Scientist: We have an antibody Fv against an NB-ARC domain-containing protein from a grass, possibly just one domain of it.

Target: MERFTKEQEYALHFLVSLQQILFLNLSKLQSLPEGLQKHTNLKQLVVVSCPVVRSLPEDGLPKSLQELNVCHCGNAELKQQCEGLVGTIPKIILEL

Starting design: VH: QVQLVQSGGGVVQPGRSLKLSCLASGYTFTYYIMNWVKQRPGRGLEWIGRIRISNGRTHYNQDFKDRFTISRDKSKNTLYLQMNSLRPEDTAVYYCARQLNADLKDWGQGTLVTVSS VL: DIQMTQSPSTLSASVGDRVTITCKASENIGENLSWYQQKPGKAPKLLIYGADNLQTGVPSRFSGSGSGTDFTLTISSLQPDDFATYYCGQFYDRPFTFGQGTKVEVK

Folding the sequences together gives this model.
């Protein structure tokens, strides 16, 4: 799967009780879904071994987020964006 | 250090056009979304729109969409605001701002546009 | 569009005072509320994001609270550097909108 459709983003939005979302080993995923800022219960976002994810969602991440883990992705754009969030999300893991 | 240096303002007559510039430095320009914000004298802030620098995708406040166009030149690290058919109510300070996680973290110094007869 | 209403529009205060500014959103925005400070002739400066998180370099006398529709910015002990205009803003849903501002001025 390379991208989320608007229907898939809408369906994810209905899962309002999610506390954790993991994107693991998705070699073809180019973008994270939009609308994540509306998941007010989300505590953890993990994006590991997703080498072609280029950026964070345009409308941002939810304030409730306690951990952002972005490891083994390799994309310099995503890394720089996440480095800008150090000190704003309690726990950020940026491992190459 | 992130710097956004603005230029291109001035005094123009109603009905004329003006193009504002915002020169970015201290970060990788193509990695971010940039925004334009309007502030009329003695008034609050009004969002005009934004552009993803990498691919040029824009979103506009509908109040500005017909007359204002956001663009960029990636090779010059420069963001633009094209303002057409200017009206007296467009008299304002215009700010460019860098978006980080949906917040406007870094701001230019502002450019005054005065539209008067 | 989400309307943001600040209160009060103007506030007179002295150094050392506790200052409270409120912001009300016309619909539930969760915690997606930011506060900006603007001094005369200068650009706005981000103070607080996500309702209650201090931006790096912002003094600890500033604090934010609230969720949903009702939000508060508090300055626990006003300093001379804090006389400014404060704006709340939401970047939850487009078009992004700001409150009309609260001017904190010398009593």
């Amino acid at each position: 799967m390379e991208r989320f459709t608007k229907e898939q983003e809408y369906a994810l939005h209905f899962l309002v009780s999610l506390q954790q979302i993991l994107f693991l080993n998705l070699s073809k995923l180019q973008s994270l879904p939009e609308g994540l800022q509306k998941h007010t219960n989300l505590k953890q976002l993990v994006v590991v071994s997703c080498p072609v994810v280029r950026s964070l969602p345009e409308d941002g991440l939810p304030k409730s987020l306690q951990e952002l883990n972005v490891c083994h992705c390799g994309n310099a754009e995503l890394k720089q964006q996440c480095e800008g969030l150090v000190g704003t999300i309690p726990k950020i893991i940026l491992e190459l | 250090q992130v710097q956004l240096v603005q230029s291109g303002g001035g005094v123009v007559q109603p009905g004329r056009s003006l193009k504002l510039s915002c020169l970015a430095s201290g970060y990788t320009f193509t990695y971010y979304i940039m925004n334009w914000v309007k502030q009329r004298p003695g008034r609050g802030l009004e969002w005009i729109g934004r552009i993803r620098i990498s691919n040029g995708r824009t979103h506009y406040n509908q109040d500005f969409k017909d007359r204002f166009t956001i663009s960029r030149d990636k090779s010059k690290n420069t963001l633009y605001l094209q303002m057409n058919s200017l009206r007296p109510e467009d008299t304002a300070v215009y700010y460019c701002a860098r978006q980080l996680n949906a917040d406007l973290k870094d701001w230019g110094q502002g450019t005054l546009v005065t539209v008067s007869s | 569009d989400i309307q943001m209403t600040q209160s009060p529009s103007t506030l007179s205060a002295s150094v050392g005072d506790r200052v409270t500014i409120t912001c009300k959103a016309s619909e539930n925005i969760g915690e997606n509320l930011s506060w900006y400070q603007q001094k005369p002739g200068k650009a706005p400066k981000l103070l607080i994001y996500g309702a209650d998180n201090l931006q790096t370099g912002v003094p600890s006398r500033f604090s934010g609270s609230g969720s949903g529709t009702d939000f508060t910015l508090t300055i626990s002990s006003l300093q001379p550097d804090d006389f400014a205009t404060y704006y709340c803003g939401q970047f939850y849903d487009r078009p992004f909108t700001f409150g009309q501002g609260t001017k904190v001025e010398v009593k």

Numbering is sequential along each chain, with HC for heavy and LC for light. How does the antibody sit?

Colleague: All structures and binding outcomes here are computed, not measured. HC Arg50, Arg52, Arg57 and LC Arg94 form salt bridges around the target's acidic Glu58–Asp59 loop. HC Tyr31 and Tyr32 lie against the target helix bearing Gln80, and HC Leu100 covers target Gly84 and Leu85. LC Tyr92 and Asp93 meet target Gln37 and Lys38.

Scientist: Is HC Ile33Thr/LC Glu31Gly expected to increase affinity?

Colleague: Yes, an increase is expected, and this becomes the baseline. In CDR-H1, Thr33 keeps isoleucine's contact with target Glu58 and adds a hydrogen bond, plausibly a better match for a carboxylate. In CDR-L1, Glu31 only grazes the target, as does glycine. HC Arg57 loses its bridge to target Glu58, and neither change can take sole credit.

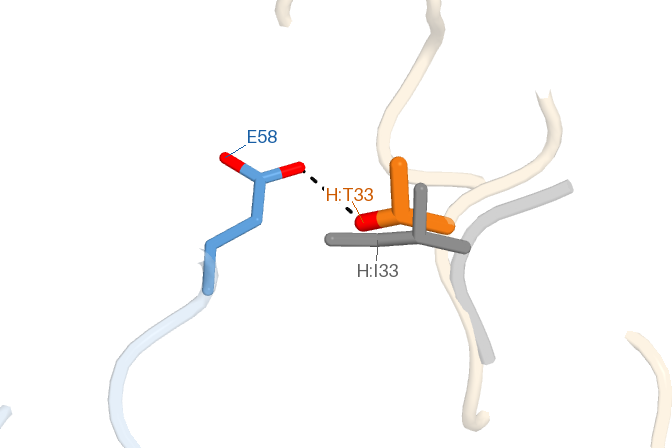
HC Ile33Thr beside target Glu58, with the old side chain gray, the new one orange and target residues blue. Dashes in these pictures mark polar contacts in a single prediction; only those that persist from model to model count as bonds in the text.

Scientist: Does HC Tyr32Gln/Arg50Lys do anything to binding?

Colleague: Not really; it's predicted to be neutral, so the baseline stays. Gln32 gives up tyrosine's hydrogen bond to target Gln80. In CDR-H2, Lys50 keeps the salt bridge to target Asp59 but trades the one to Glu58 for a backbone hydrogen bond. HC Thr33 loses target Glu58 while HC Arg57 and His59 pick it up, perhaps compensating.

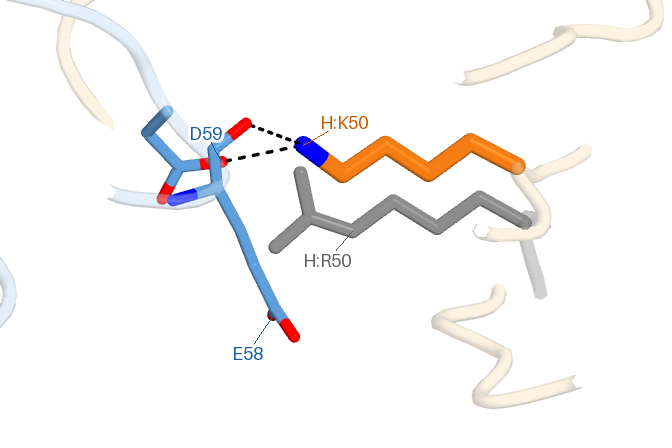
HC Arg50Lys with target Glu58 and Asp59.

Scientist: How does LC Gly30Asn/Tyr49Gln change affinity?

Colleague: It probably raises it, and both changes carry forward. Asn30 in CDR-L1 rests against target Thr40, where glycine has no steady contact. At framework position 49, glutamine only brushes the target Thr88 that tyrosine leans on. HC Arg57 also stops sitting near target Lys6, which may relieve repulsion.

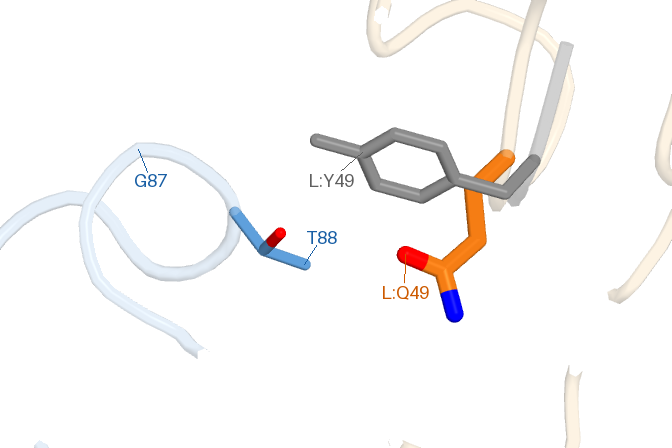
LC Tyr49Gln near target Gly87 and Thr88.

Scientist: Does LC Tyr92Lys reduce binding?

Colleague: No, predicted binding holds, and we keep the baseline. This CDR-L3 position loses the ring's packing against target Gln37 and Lys38 but retains its backbone hydrogen bond to Gln37, which needs no particular side chain. LC Asn30 and Asn32 add contacts there, while LC Asp52 loses its salt bridge to target Lys63.

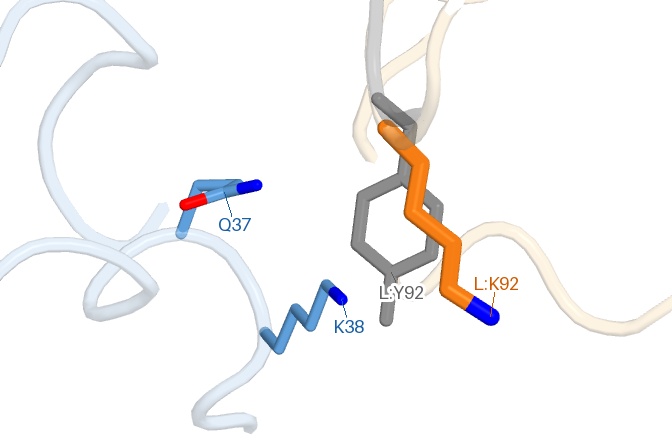
LC Tyr92Lys with target Gln37 and Lys38.

Scientist: Should we expect higher affinity from HC Tyr32Phe/LC Asn53Asp?

Colleague: No; little change is expected, and neither is kept. Without the hydroxyl, Phe32 loses the hydrogen bond to target Gln80 but lies against both Gln80 and Gln81. In CDR-L2, Asn53 skims target Gly87 and Thr88, whereas aspartate pairs with Lys63. A new salt bridge needn't bring a net gain.

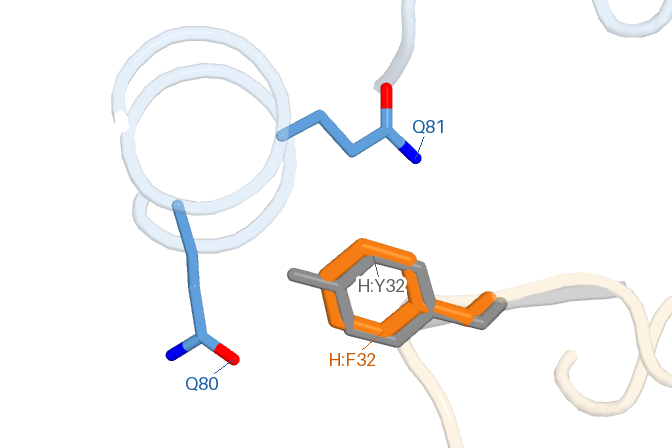
HC Tyr32Phe with target Gln80 and Gln81.

Scientist: Does HC Ala102Gln have any effect?

Colleague: Yes, it strengthens predicted binding and joins the baseline. Alanine in CDR-H3 touches target Asp59; glutamine instead reaches Gln37 and hydrogen-bonds to the Leu61 backbone. This change comes alone, so the gain is its own, probably because a longer polar side chain can satisfy the target loop's backbone.

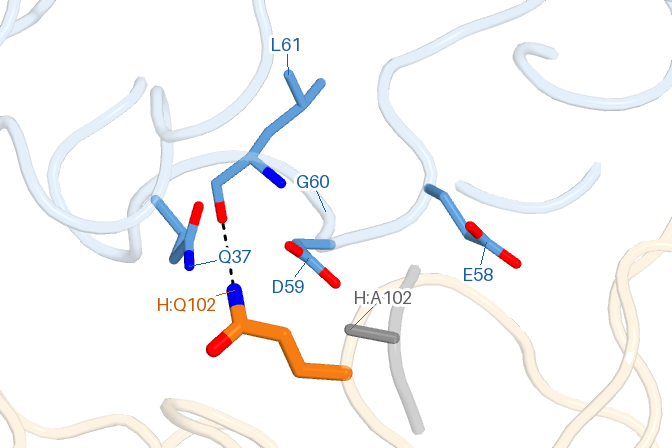
HC Ala102Gln among target Gln37, Asp59 and Leu61.

Scientist: What does HC Tyr31Ile/LC Asp52Tyr do to affinity?

Colleague: It probably lowers it sharply, so both are dropped. Ile31 keeps the backbone hydrogen bond to target Gln81, but its packing shifts from Ala76 toward Gln81, and HC Tyr32 loses its bond to target Gln80. Tyr52 in CDR-L2 gives up the salt bridge to target Lys63 and finds no replacement. That bridge also disappears harmlessly with LC Tyr92Lys, so its loss alone is an unconvincing explanation.

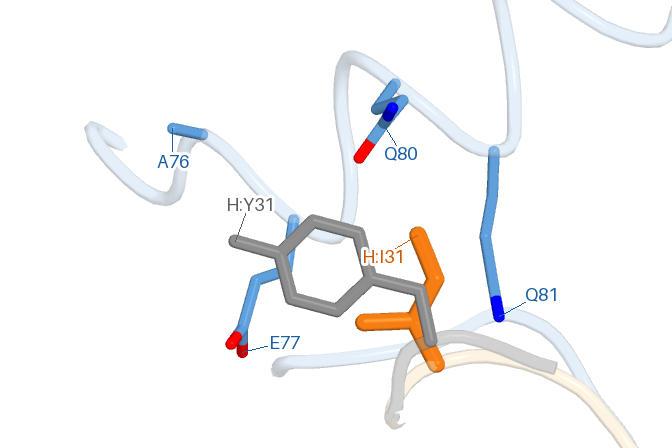
HC Tyr31Ile with target Ala76, Glu77, Gln80 and Gln81.

Scientist: Does HC Tyr32Ser/Thr33Leu weaken binding?

Colleague: Yes, a large reduction is predicted, and the baseline stands. Ser32 loses hold of target Gln80, and Leu33 touches target Glu58 but cannot hydrogen-bond to it. HC Tyr31 and Gln99 also lose hydrogen bonds. Despite new contacts elsewhere, altering these neighbours together may unsettle how CDR-H1 sits.

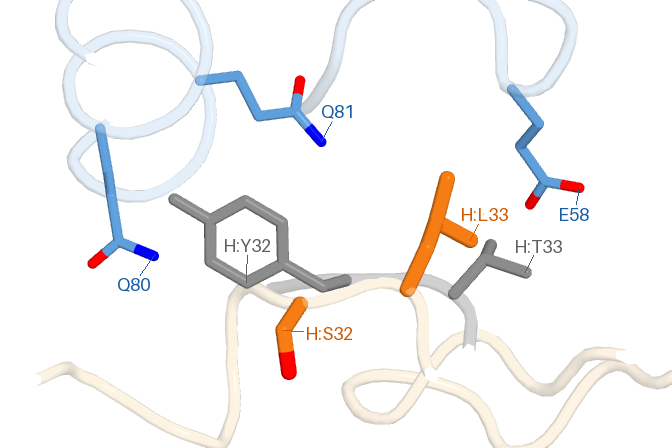
HC Tyr32Ser/Thr33Leu with target Glu58, Gln80 and Gln81.

Scientist: On the baseline with HC Gln102, is HC Tyr32Phe/LC Asn53Asp expected to increase affinity?

Colleague: No; again no real change is expected, and the pair is left out. Phe32 swaps the hydrogen bond for packing against target Gln80 and Gln81, and Asp53 bridges to target Lys63. This time the HC Thr28 backbone also bonds to target Gln80.

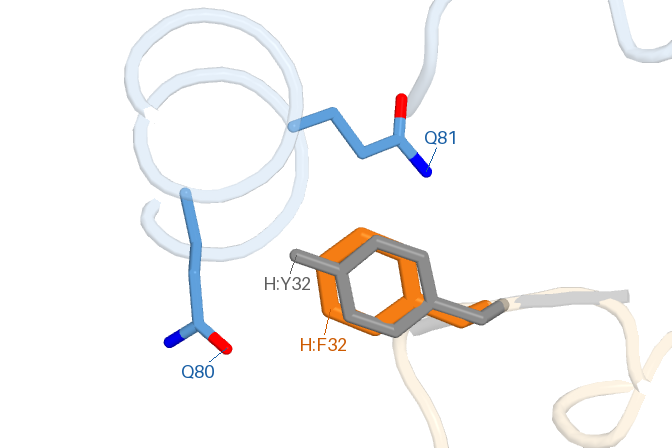
HC Tyr32Phe beside target Gln80 and Gln81.

Scientist: Does HC Thr33Val/LC Tyr92Arg make a difference?

Colleague: Yes, it greatly weakens predicted binding, so we discard it. Valine has threonine's shape but no hydroxyl, and loses the hydrogen bond to target Glu58. Arg92 keeps the backbone bond to target Gln37 and lies against the like-charged Lys38. Since lysine is tolerated at LC 92, I suspect the valine, though this variant doesn't separate them.

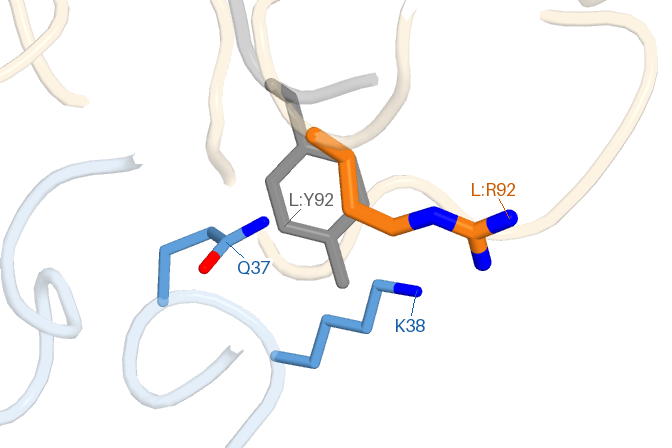
LC Tyr92Arg with target Gln37 and Lys38.

Scientist: How does HC Arg50Met affect affinity?

Colleague: It probably lowers it a great deal, and arginine stays. Uncharged methionine loses the salt bridges to target Glu58 and Asp59, and HC Thr33 loses Glu58 too. The variant with Lys50 also loses that threonine contact, yet keeps the Asp59 bridge and holds up. That points to positive charge as the requirement here.

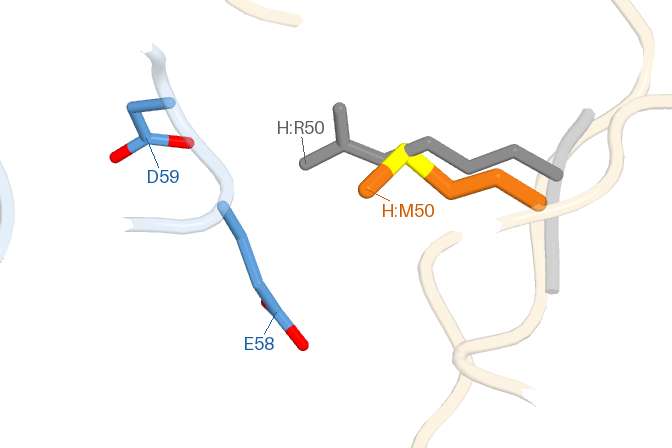
HC Arg50Met with target Glu58 and Asp59.

Scientist: Does HC Tyr32Phe/LC Gly50Pro reduce binding?

Colleague: No, it's predicted to increase it, giving a new baseline. Phe32 again trades its hydrogen bond for packing along target Gln80 and Gln81. In CDR-L2, proline replaces glycine's backbone hydrogen bond to target Lys63 with contact from its ring. HC Asp103 takes over the Lys63 salt bridge from LC Asp52, and HC Arg52 gains one to target Glu77, while LC Asp93 loses target Lys38. Phe32's earlier pairings are neutral, which hints at the proline without isolating it.

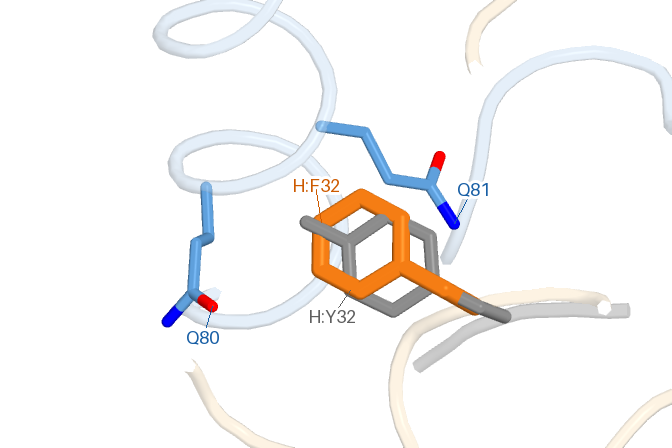
HC Tyr32Phe against target Gln80 and Gln81.

Scientist: Is HC Thr58Ile/LC Asp93Glu expected to improve affinity?

Colleague: No; it's expected to stay about level, and neither is adopted. Neither position, in CDR-H2 and CDR-L3 respectively, steadily touches the target before or after.

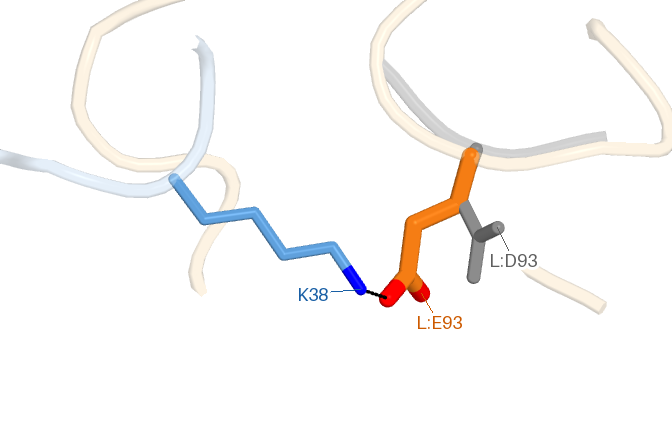
LC Asp93Glu with target Lys38.

Scientist: Does HC Asn55Glu/LC Asp93Glu do anything?

Colleague: Not really; the prediction is neutral, leaving the baseline in place. Glu55 in CDR-H2 just grazes target Arg54, where asparagine has no steady contact. Glu93 does form a salt bridge to target Lys38 this time, but that intermittent pairing seems to add little.

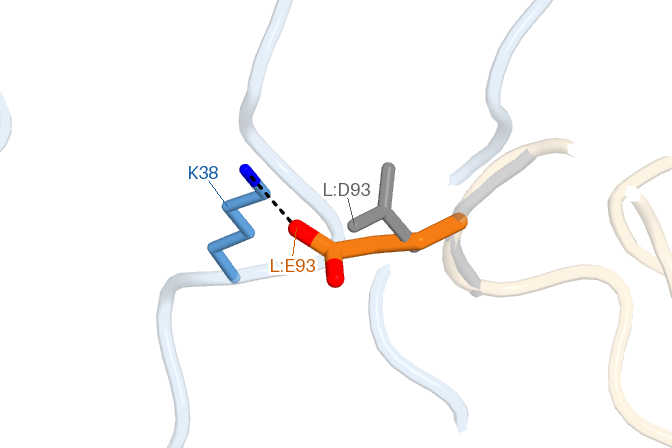
LC Asp93Glu beside target Lys38.

Scientist: How does LC Ala51Gln/Tyr92Val change affinity?

Colleague: It probably leaves it unchanged, so the baseline remains. Gln51 in CDR-L2 loses alanine's faint touch on target Lys63. Val92 stops packing against target Gln37 but keeps the backbone bond to it and the contact with Lys38, which LC Asp93 bridges again. The ring appears dispensable.

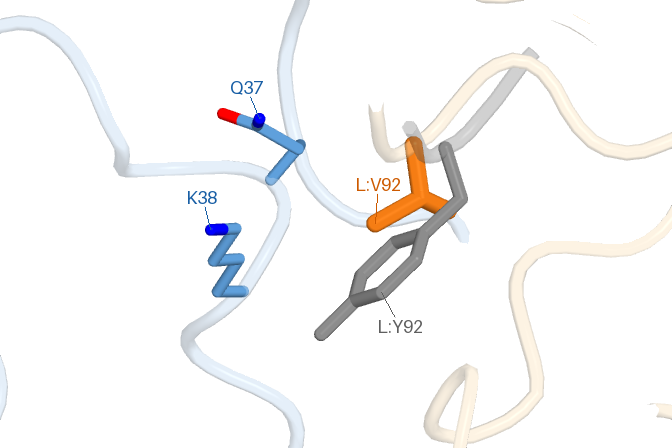
LC Tyr92Val with target Gln37 and Lys38.

Scientist: Does HC Gln102Trp/LC Asn32Gln reduce binding?

Colleague: Yes, predicted binding falls steeply, and neither is kept. Trp102 lies against target Gly60, Leu61 and Thr88 but loses glutamine's hydrogen bond to the Leu61 backbone. In CDR-L1, Gln32 loses asparagine's bonds to the target Gln37 and Lys63 backbones. HC Asp103 and LC Ser34 also let go of target Lys63. The larger side chains probably disrupt a closely fitted polar network, though their shares can't be separated.

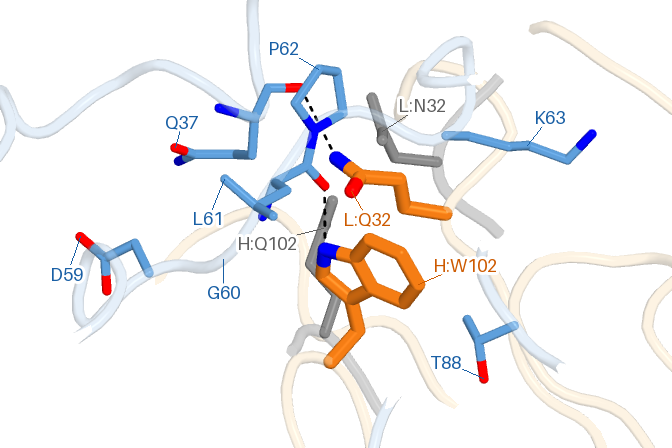
HC Gln102Trp/LC Asn32Gln among target Gln37, Gly60, Leu61, Lys63 and Thr88.

Scientist: Which design is best overall?

Colleague: The one with HC Tyr32Phe/Ile33Thr/Ala102Gln and LC Gly30Asn/Glu31Gly/Tyr49Gln/Gly50Pro. It's predicted to bind far better than the start, with a confidently modelled interface.

Final design: VH: QVQLVQSGGGVVQPGRSLKLSCLASGYTFTYFTMNWVKQRPGRGLEWIGRIRISNGRTHYNQDFKDRFTISRDKSKNTLYLQMNSLRPEDTAVYYCARQLNQDLKDWGQGTLVTVSS VL: DIQMTQSPSTLSASVGDRVTITCKASENINGNLSWYQQKPGKAPKLLIQPADNLQTGVPSRFSGSGSGTDFTLTISSLQPDDFATYYCGQFYDRPFTFGQGTKVEVK

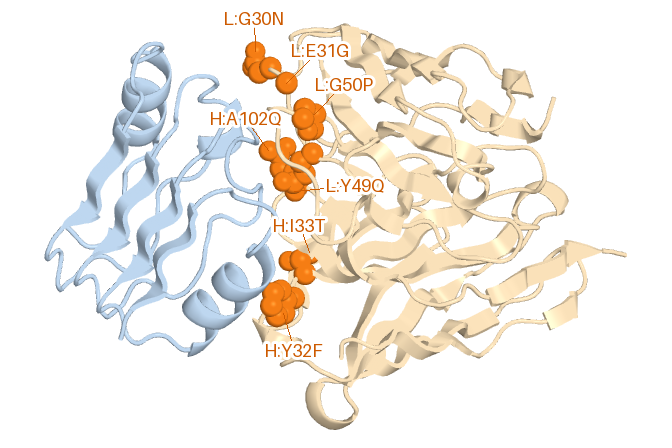
The final complex, with the target pale blue, the binder pale orange and side chains that differ from the start as orange spheres.

Scientist: So what does this target want from a binder?

Colleague: The predictions favor positive charge at HC 50, facing target Glu58 and Asp59, and a small hydrogen-bonding threonine at HC 33. They favor glutamine at HC 102, reaching the target Leu61 backbone. Around target Lys63, the best design combines HC Asp103 with LC Asn32, Ser34 and Pro50. Along the target's Gln80 helix it keeps aromatic rings at HC 31 and 32, the latter needing no hydroxyl.

LC 92 tolerates lysine or valine, apparently relying on its backbone, and extra salt bridges from LC 53 or 93 bring no evident gain. The clearest thing to avoid is removing the charge at HC 50. Paired changes also caution against hydrophobic replacements at HC 33, extra bulk at HC 102 and LC 32, and combining isoleucine at HC 31 with tyrosine at LC 52.